# Side-chain swaps in an antibody Fv against an Enterococcus DUF3892 protein

The target is a DUF3892 domain-containing protein from Enterococcus.

Target sequence: MARATKIRMNDSKGFSNDVTEIKDIYLTGVKQPAYYSKESIYDFIKGGNTVDVNIYPYPKLIPAMRNGQRYVRSEPNDTPNDNLLKLPRD

Starting Fv, with heavy (HC) and light (LC) chains each numbered sequentially: VH: EVQLVESGAEVKKPGSSVKVSCKASGYTFSSYAMHWVRQAPGQGLEWMGGIYPHFGLTYYAQKFQGRVTITADESTSTAYMELSSLRSEDTAVYYCARDSFSEDEVSVVWGQGTTVTVSS VL: QSALTQPASVSGSLGQSVTISCTGTSSDVRGLRYVSWYQQHPGKAPNLMIYESTRSSGVSNRFSGSKSGNTASLTISGLQAEDEADYYCSSATSDNTRVFGGGTKLTVL

Here is the predicted structure of the unmutated complex.
């Protein structure tokens, strides 16, 4: 199971609460754990695959689009903020 | 132009193995999944498995788990599907297919199909 | 036996509309995920027509896809003779695999 464990934000956006400012995401459960671009993860999920977020209860990532920009966000839950943004940041 | 060219037809005996190749061109091979789909004569489409080279992930339909191996050689842009312990019901056309489901391009490109005949 | 159920055949007259259904029958395809529709003419490889509600590149706007609950639908309006073909739905499973429906033969009357 591919799992998101860390995020990197765009330059100068390290404290942003805007999920579209995520640059890439560290994945485990893949052949080589590493940072992968949000666009490549978007495409992987659109192909019918699952990536979950390493924060209980492990919500799935879903593909999203804003102004032609492909990105990913976590499934909505009871919390007001996207669980993907709660991951440790490099 | 994206193209997928499969290896030639095979005639095999029961109990043997077959390995079909799929040579890709016209796109960045590692960036897209490659799927294997078969179709027995007069029957529907059956997904066998897929490989996602960028992530190093391979998935198999439960029916074929343990008999199918899907690999990719990025240096030659070639995917392979090997099916072992062949039976007569494995007689089919075997397709490779590359999908793209980005918002800018929604397409699937298919190989021409490889006929595998399993007979004694 | 497929986890996706399609009618074996449907028919419609030239210029009319038909709808082909695809229903998830097992828990691993419940709610249908990333549904695709393929057209296949005899002796040829399948062609992607619809991914979710988006038409594949170059596909006529006479083809549309929708989903409600466990059922996806392919609708073909303004039927033409060349629409006569086999049609397959496909869905992602909870195990990151894919499954095809059993197929529907469309006859244009």
């Amino acid at each position: 199971m591919a799992r998101a464990t860390k995020i990197r934000m765009n330059d100068s956006k390290g404290f942003s609460n805007d999920v579209t400012e995520i640059k890439d995401i560290y994945l485990t459960g893949v052949k080589q754990p590493a940072y992968y671009s949000k666009e490549s993860i978007y495409d992987f999920i659109k192909g019918g695959n699952t990536v979950d977020v390493n924060i209980y209860p492990y919500p799935k990532l879903i593909p999203a689009m804003r102004n032609g920009q492909r990105y990913v966000r976590s499934e909505p839950n009871d919390t007001p903020n996207d669980n993907l943004l709660k991951l440790p940041r490099d | 132009e994206v193209q997928l060219v499969e290896s030639g037809a095979e005639v095999k005996k029961p109990g043997s193995s077959v390995k079909v190749s799929c040579k890709a061109s016209g796109y960045t091979f590692s960036s897209y999944a490659m799927h294997w789909v078969r179709q027995a004569p007069g029957q529907g489409l059956e997904w066998m498995g897929g490989i996602y080279p960028h992530f190093g992930l391979t998935y198999y339909a439960q029916k074929f788990q343990g008999r199918v191996t899907i690999t990719a050689d990025e240096s030659t842009s070639t995917a392979y599907m090997e099916l072992s312990s062949l039976r007569s019901e494995d007689t089919a056309v075997y397709y490779c297919a590359r999908d793209s489901f980005s918002e800018d391009e929604v397409s699937v490109v298919w190989g021409q199909g490889t006929t595998v005949t399993v007979s004694s | 036996q497929s986890a996706l159920t399609q009618p074996a055949s449907v028919s419609g007259s030239l210029g009319q509309s038909v709808t082909i259904s695809c229903t998830g029958t097992s828990s691993d395809v419940r709610g249908l995920r990333y549904v695709s529709w393929y057209q296949q003419h005899p002796g040829k490889a399948p062609n992607l027509m619809i991914y979710e509600s988006t038409r594949s590149s170059g596909v006529s706007n006479r083809f549309s896809g929708s989903k409600s609950g466990n059922t996806a639908s392919l609708t073909i309006s303004g039927l033409q003779a060349e629409d006569e073909a086999d049609y397959y739905c496909s869905s992602a499973t909870s195990d990151n695999t894919r499954v095809f429906g059993g197929g529907t033969k469309l006859t244009v009357l």

Every structure and outcome here is a computed prediction, not a laboratory measurement.

## Trial 1: HC A33N and LC N96D

The HC A33N, LC N96D variant is predicted to bind more strongly than the starting design and becomes the current lead. In CDR-H1, HC Ala33 has no stable contact, whereas Asn33 hydrogen-bonds to target Asn49 and the Gly47 backbone. In CDR-L3, LC Asp96 keeps the asparagine's hydrogen bonds to target Thr50 and adds packing there. The new HC amide plausibly outweighs the loss of HC Tyr52's bond to Asn49, but either swap could be responsible.

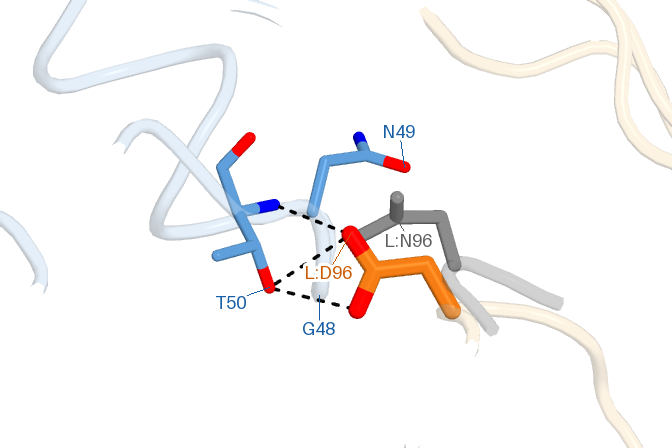
LC N96D, with the old side chain gray, the new one orange, and target Gly48, Asn49 and Thr50 blue. The close-ups each come from a single predicted structure, whose polar contacts are dashed; only those that persist from model to model count as bonds in the text.

## Trial 2: HC F101S and LC D96I

The computed affinity of HC F101S with LC D96I comes out far behind the current lead's, and the complex cannot be modelled reliably. HC Phe101, in CDR-H3, only grazes target Lys46 and Gly47. Suspicion therefore falls more on LC Ile96, whose side chain cannot hydrogen-bond to target Thr50.

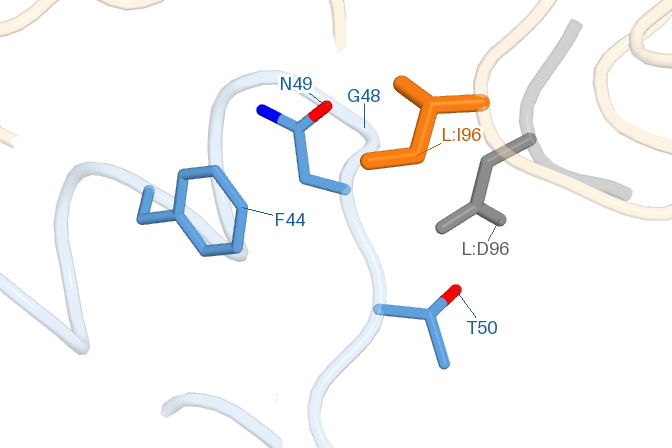
LC D96I beside target Phe44, Gly48, Asn49 and Thr50.

## Trial 3: HC L57A and LC R33G

In the prediction, HC L57A with LC R33G seems to hurt binding badly. HC Leu57, in CDR-H2, rests against target Val30 and Phe44, while alanine reaches only Phe44. Removing LC Arg33 from CDR-L1 relieves a close approach to the similarly charged target Lys60, which ought to help. Lost hydrophobic packing, or a loop loosened by glycine, may outweigh that relief.

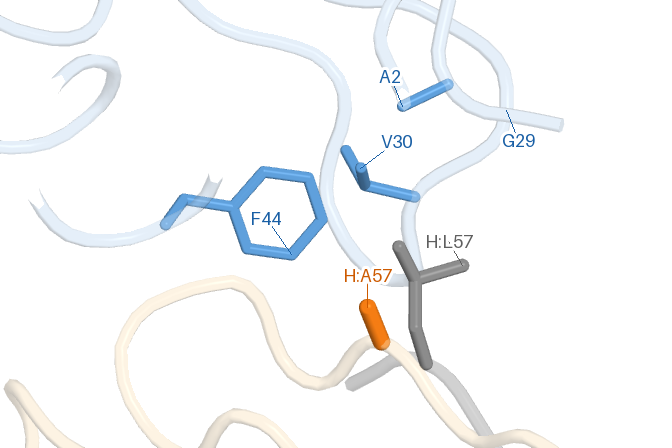
HC L57A beside target Gly29, Val30 and Phe44.

## Trial 4: HC F101G and LC S56A

The modelled outcome of HC F101G with LC S56A is a gain in binding, and both swaps join the current lead. HC Gly101 skims target Lys46 and Gly47 as phenylalanine does, and LC position 56, in CDR-L2, has no lasting contact either way.

The changes lie next door. HC Ser102 now hydrogen-bonds to target Asp43 and lies against Asp43 and Lys46, while HC Glu103 releases target Tyr42 and Met65. Glycine may let CDR-H3 settle against the target helix, though its effect is not isolated.

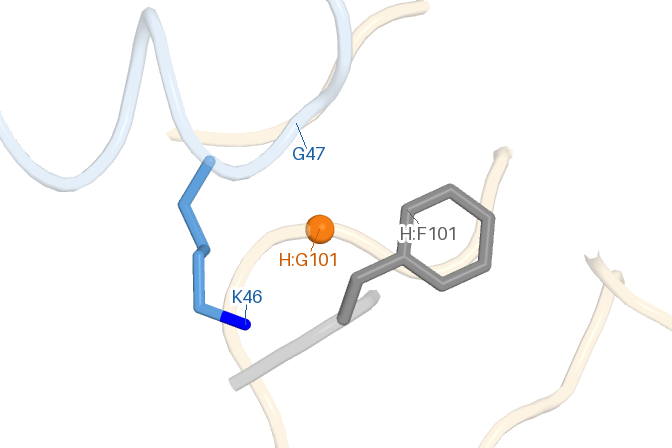
HC F101G beside target Lys46 and Gly47.

## Trial 5: HC G56D

The HC G56D variant is expected to lose a great deal of affinity. In CDR-H2, HC Gly56 only brushes target Lys31, whereas aspartate packs against it and forms a salt bridge. These contacts do not explain the loss. Perhaps the loop needs a backbone shape that glycine adopts more easily.

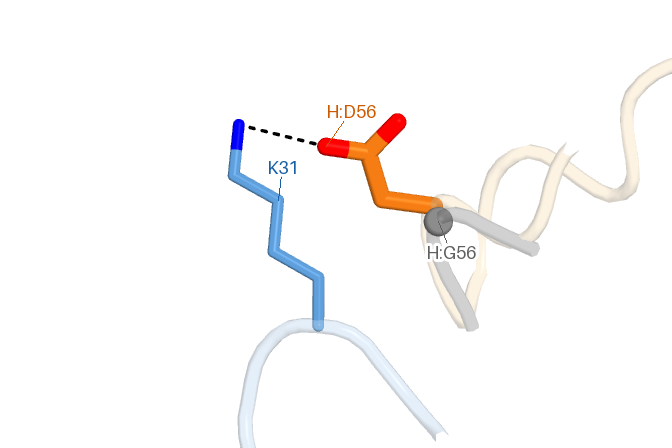
HC G56D beside target Lys31.

## Trial 6: HC N33S and HC F55I

The HC N33S, HC F55I variant is predicted to bind much less strongly, with no dependable bound structure. In the current lead, HC Phe55 of CDR-H2 nestles among target Leu27, Val30, Tyr36, Ile41 and Phe44, and its backbone hydrogen-bonds to that of Lys31. Isoleucine may fill this hydrophobic pocket poorly, while serine may be too short to reproduce HC Asn33's hydrogen bonds.

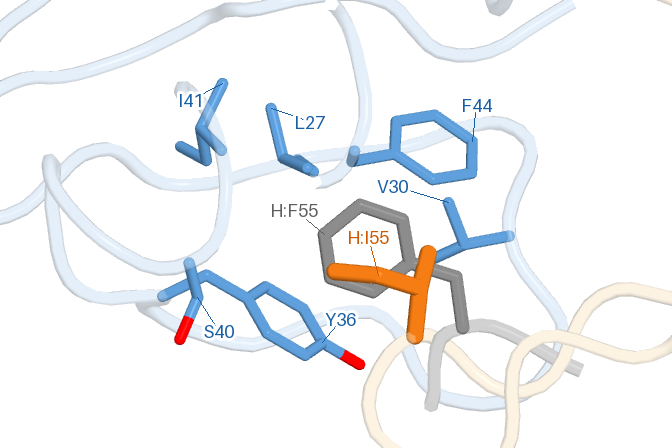
HC F55I among target Leu27, Val30, Tyr36, Ile41 and Phe44.

## Trial 7: HC F55W and LC R98Q

Set against the current lead, HC F55W with LC R98Q comes out far behind in computed affinity. Its placement on the target is uncertain. Tryptophan is aromatic but may be too bulky for the pocket around HC Phe55. In CDR-L3, glutamine may also fail to preserve LC Arg98's hydrogen bond to the target Gly48 backbone.

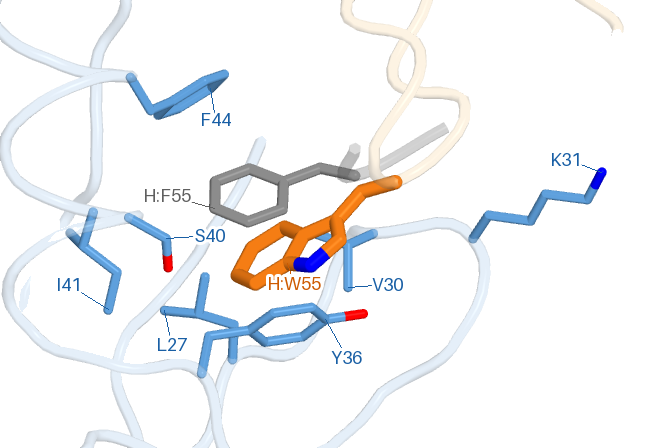
HC F55W, laid onto the earlier design's pose, among target Val30, Tyr36 and Phe44.

## Trial 8: HC Y52L and HC Y59I

Together, HC Y52L and HC Y59I seem to hurt modelled binding severely, and no convincing complex emerges. Both tyrosines belong to CDR-H2: HC Tyr52 leans on target Phe44, and HC Tyr59 lightly touches Phe44 and Asn49. Branched aliphatic side chains may be poor substitutes for flat rings here.

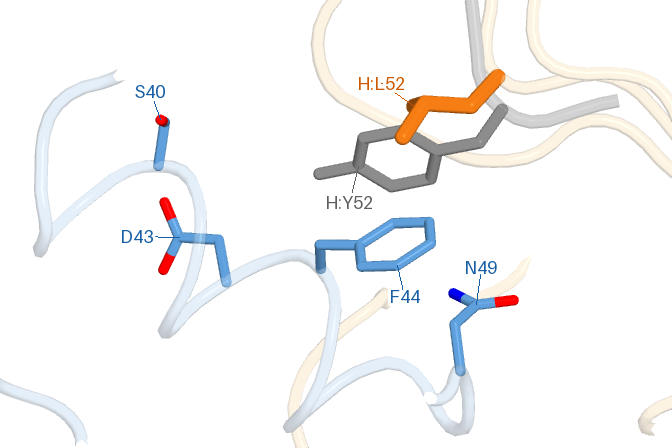
HC Y52L, laid onto the earlier design's pose, near target Asp43, Phe44 and Asn49.

## Trial 9: HC F55D and LC R98Y

The predicted outcome of HC F55D with LC R98Y is a large loss of binding. No trustworthy structure shows the new contacts, but replacing HC Phe55 with a charged group in a hydrophobic pocket is probably costly. Tyrosine may additionally forfeit LC Arg98's bond to target Gly48.

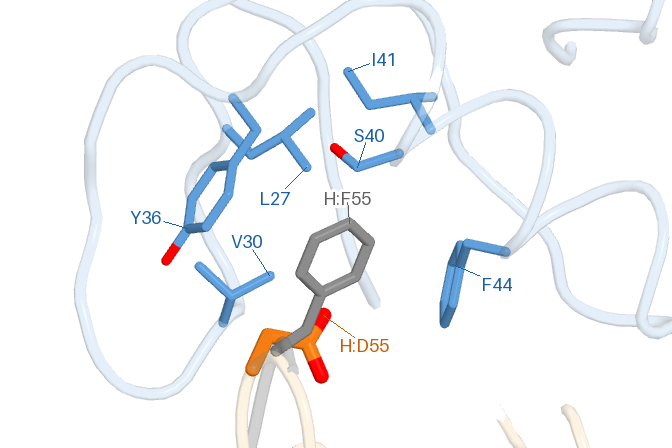
HC F55D, laid onto the earlier design's pose, among target Leu27, Val30, Ile41 and Phe44.

## Trial 10: HC L57V

The HC L57V variant is expected to gain affinity and becomes the current lead. Unlike alanine, valine preserves leucine's packing against both target Val30 and Phe44. Elsewhere, HC Phe55 reaches target Ser40, HC Tyr59 hydrogen-bonds to target Asn49, and HC Asp104 forms a salt bridge with target Lys46, although LC Asp96 loses its packing. The more compact side chain may let the heavy chain seat better.

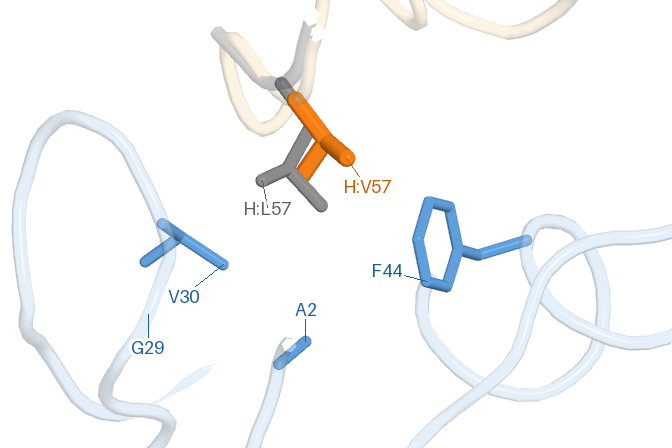
HC L57V beside target Gly29, Val30 and Phe44.

## Trial 11: HC Y52R and LC Y34L

The HC Y52R, LC Y34L variant is predicted to bind far more weakly, and its binding geometry is unresolved. Arginine would put a charge where HC Tyr52 meets target Phe44. In CDR-L1, leucine removes the LC Tyr34 ring that covers target Gly48. Either change could disrupt the fit.

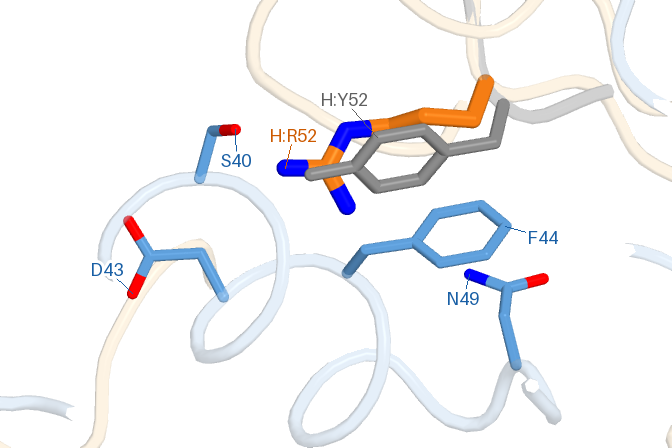
HC Y52R near target Ser40, Asp43, Phe44 and Asn49.

## Trial 12: LC R98T

The computed affinity of LC R98T comes out behind the current lead's. By now LC Arg98 only grazes target Gly48, and threonine makes no persistent contact. However, HC Asp104 loses its salt bridge to target Lys46, and LC Tyr34 no longer packs against Gly48. This suggests that LC position 98 helps support neighbouring loops.

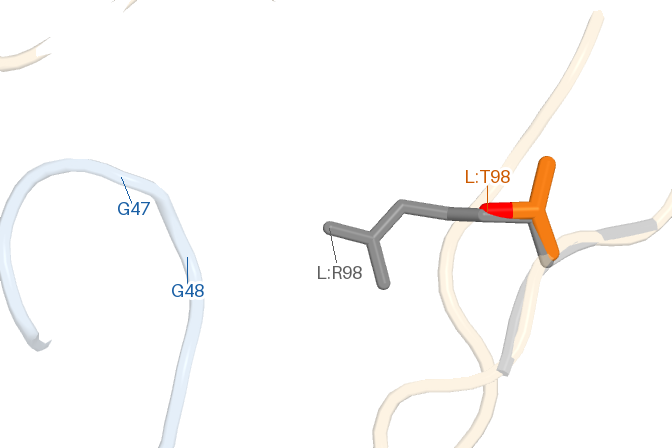
LC R98T beside target Gly47 and Gly48.

## Trial 13: HC Y52M and HC F55V

As modelled, HC Y52M with HC F55V seems to hurt binding greatly, leaving no credible docked arrangement. The swaps remove both rings that press on target Phe44. Valine probably underfills the pocket, and flexible methionine may not replace tyrosine's rigid face.

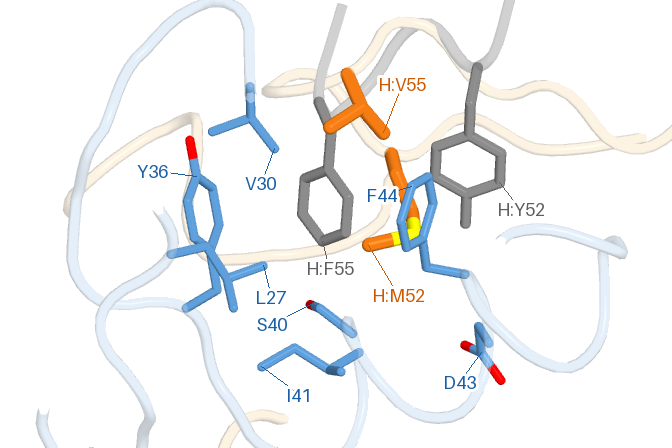
HC F55V and HC Y52M near target Val30, Tyr36, Asp43 and Phe44.

## Trial 14: HC N33F and LC Y34F

The predicted outcome of HC N33F with LC Y34F is a steep loss of binding. HC Phe33 cannot make asparagine's hydrogen bonds to target Gly47 and Asn49, and HC Ser102 also loses its hold on target Asp43 and Lys46. LC Phe34 still covers target Gly48 as tyrosine does, so the heavy-chain swap is the likelier cause.

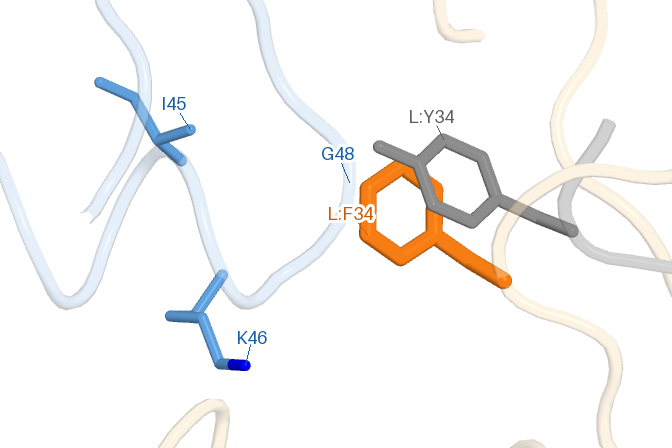
LC Y34F beside target Ile45, Lys46 and Gly48.

## Trial 15: LC R98H

The LC R98H variant is expected to roughly keep the affinity of the current lead, which retains arginine. Histidine gives up the faint contact with target Gly48 but, unlike threonine, leaves the surrounding contacts intact. Its greater bulk may supply enough support.

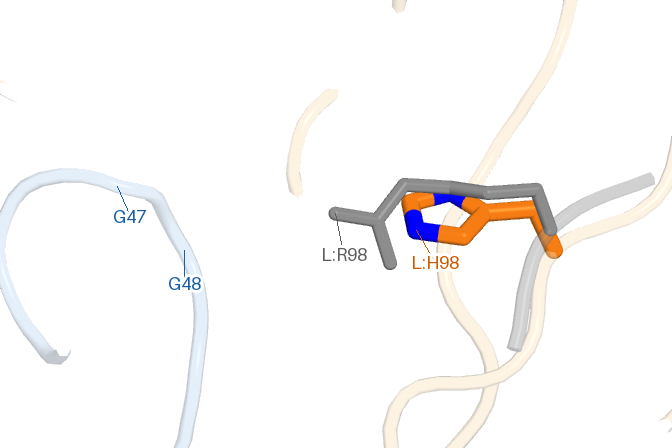
LC R98H beside target Gly47 and Gly48.

## The final design

The best design comes from trial 10 and carries HC A33N, L57V and F101G with LC S56A and N96D. It is predicted to bind far better than the starting Fv, and its interface is modelled with confidence.

Final sequence: VH: EVQLVESGAEVKKPGSSVKVSCKASGYTFSSYNMHWVRQAPGQGLEWMGGIYPHFGVTYYAQKFQGRVTITADESTSTAYMELSSLRSEDTAVYYCARDSGSEDEVSVVWGQGTTVTVSS VL: QSALTQPASVSGSLGQSVTISCTGTSSDVRGLRYVSWYQQHPGKAPNLMIYESTRASGVSNRFSGSKSGNTASLTISGLQAEDEADYYCSSATSDDTRVFGGGTKLTVL

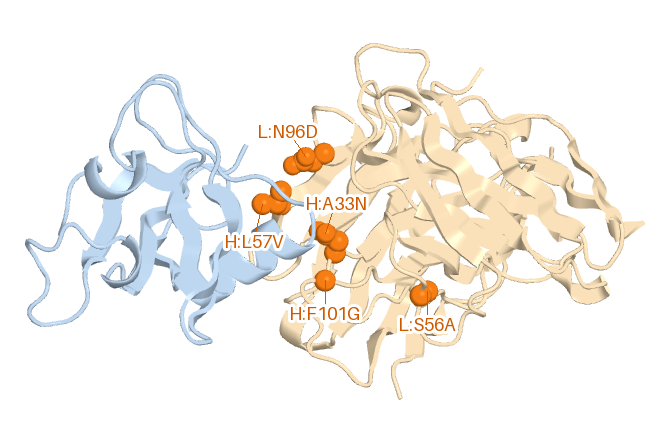
The final complex, with the target pale blue, the binder pale orange, and side chains that differ from the start as orange spheres.

## What this target wants from a binder

The predictions favor a hydrophobic anchor in CDR-H2. HC Phe55 fills the pocket lined by target Leu27, Val30, Tyr36, Ser40, Ile41 and Phe44, flanked by aromatic HC Tyr52 and compact HC Val57.

Around that anchor, they favor polar partners: HC Asn33 for target Gly47 and Asn49, HC Tyr59 for Asn49, HC Ser102 for Asp43, HC Asp104 for Lys46, and LC Asp96 for Thr50. LC Tyr34 lays a ring over target Gly48. Glycine appears to suit HC positions 56 and 101, and arginine or histidine suits LC position 98.

The predictions argue directly against aspartate at HC 56, despite its salt bridge, and threonine at LC 98. They also discourage replacing HC Phe55, Tyr52 or Asn33, shrinking HC 57 to alanine, or putting isoleucine at LC 96, although that evidence comes entirely from paired swaps.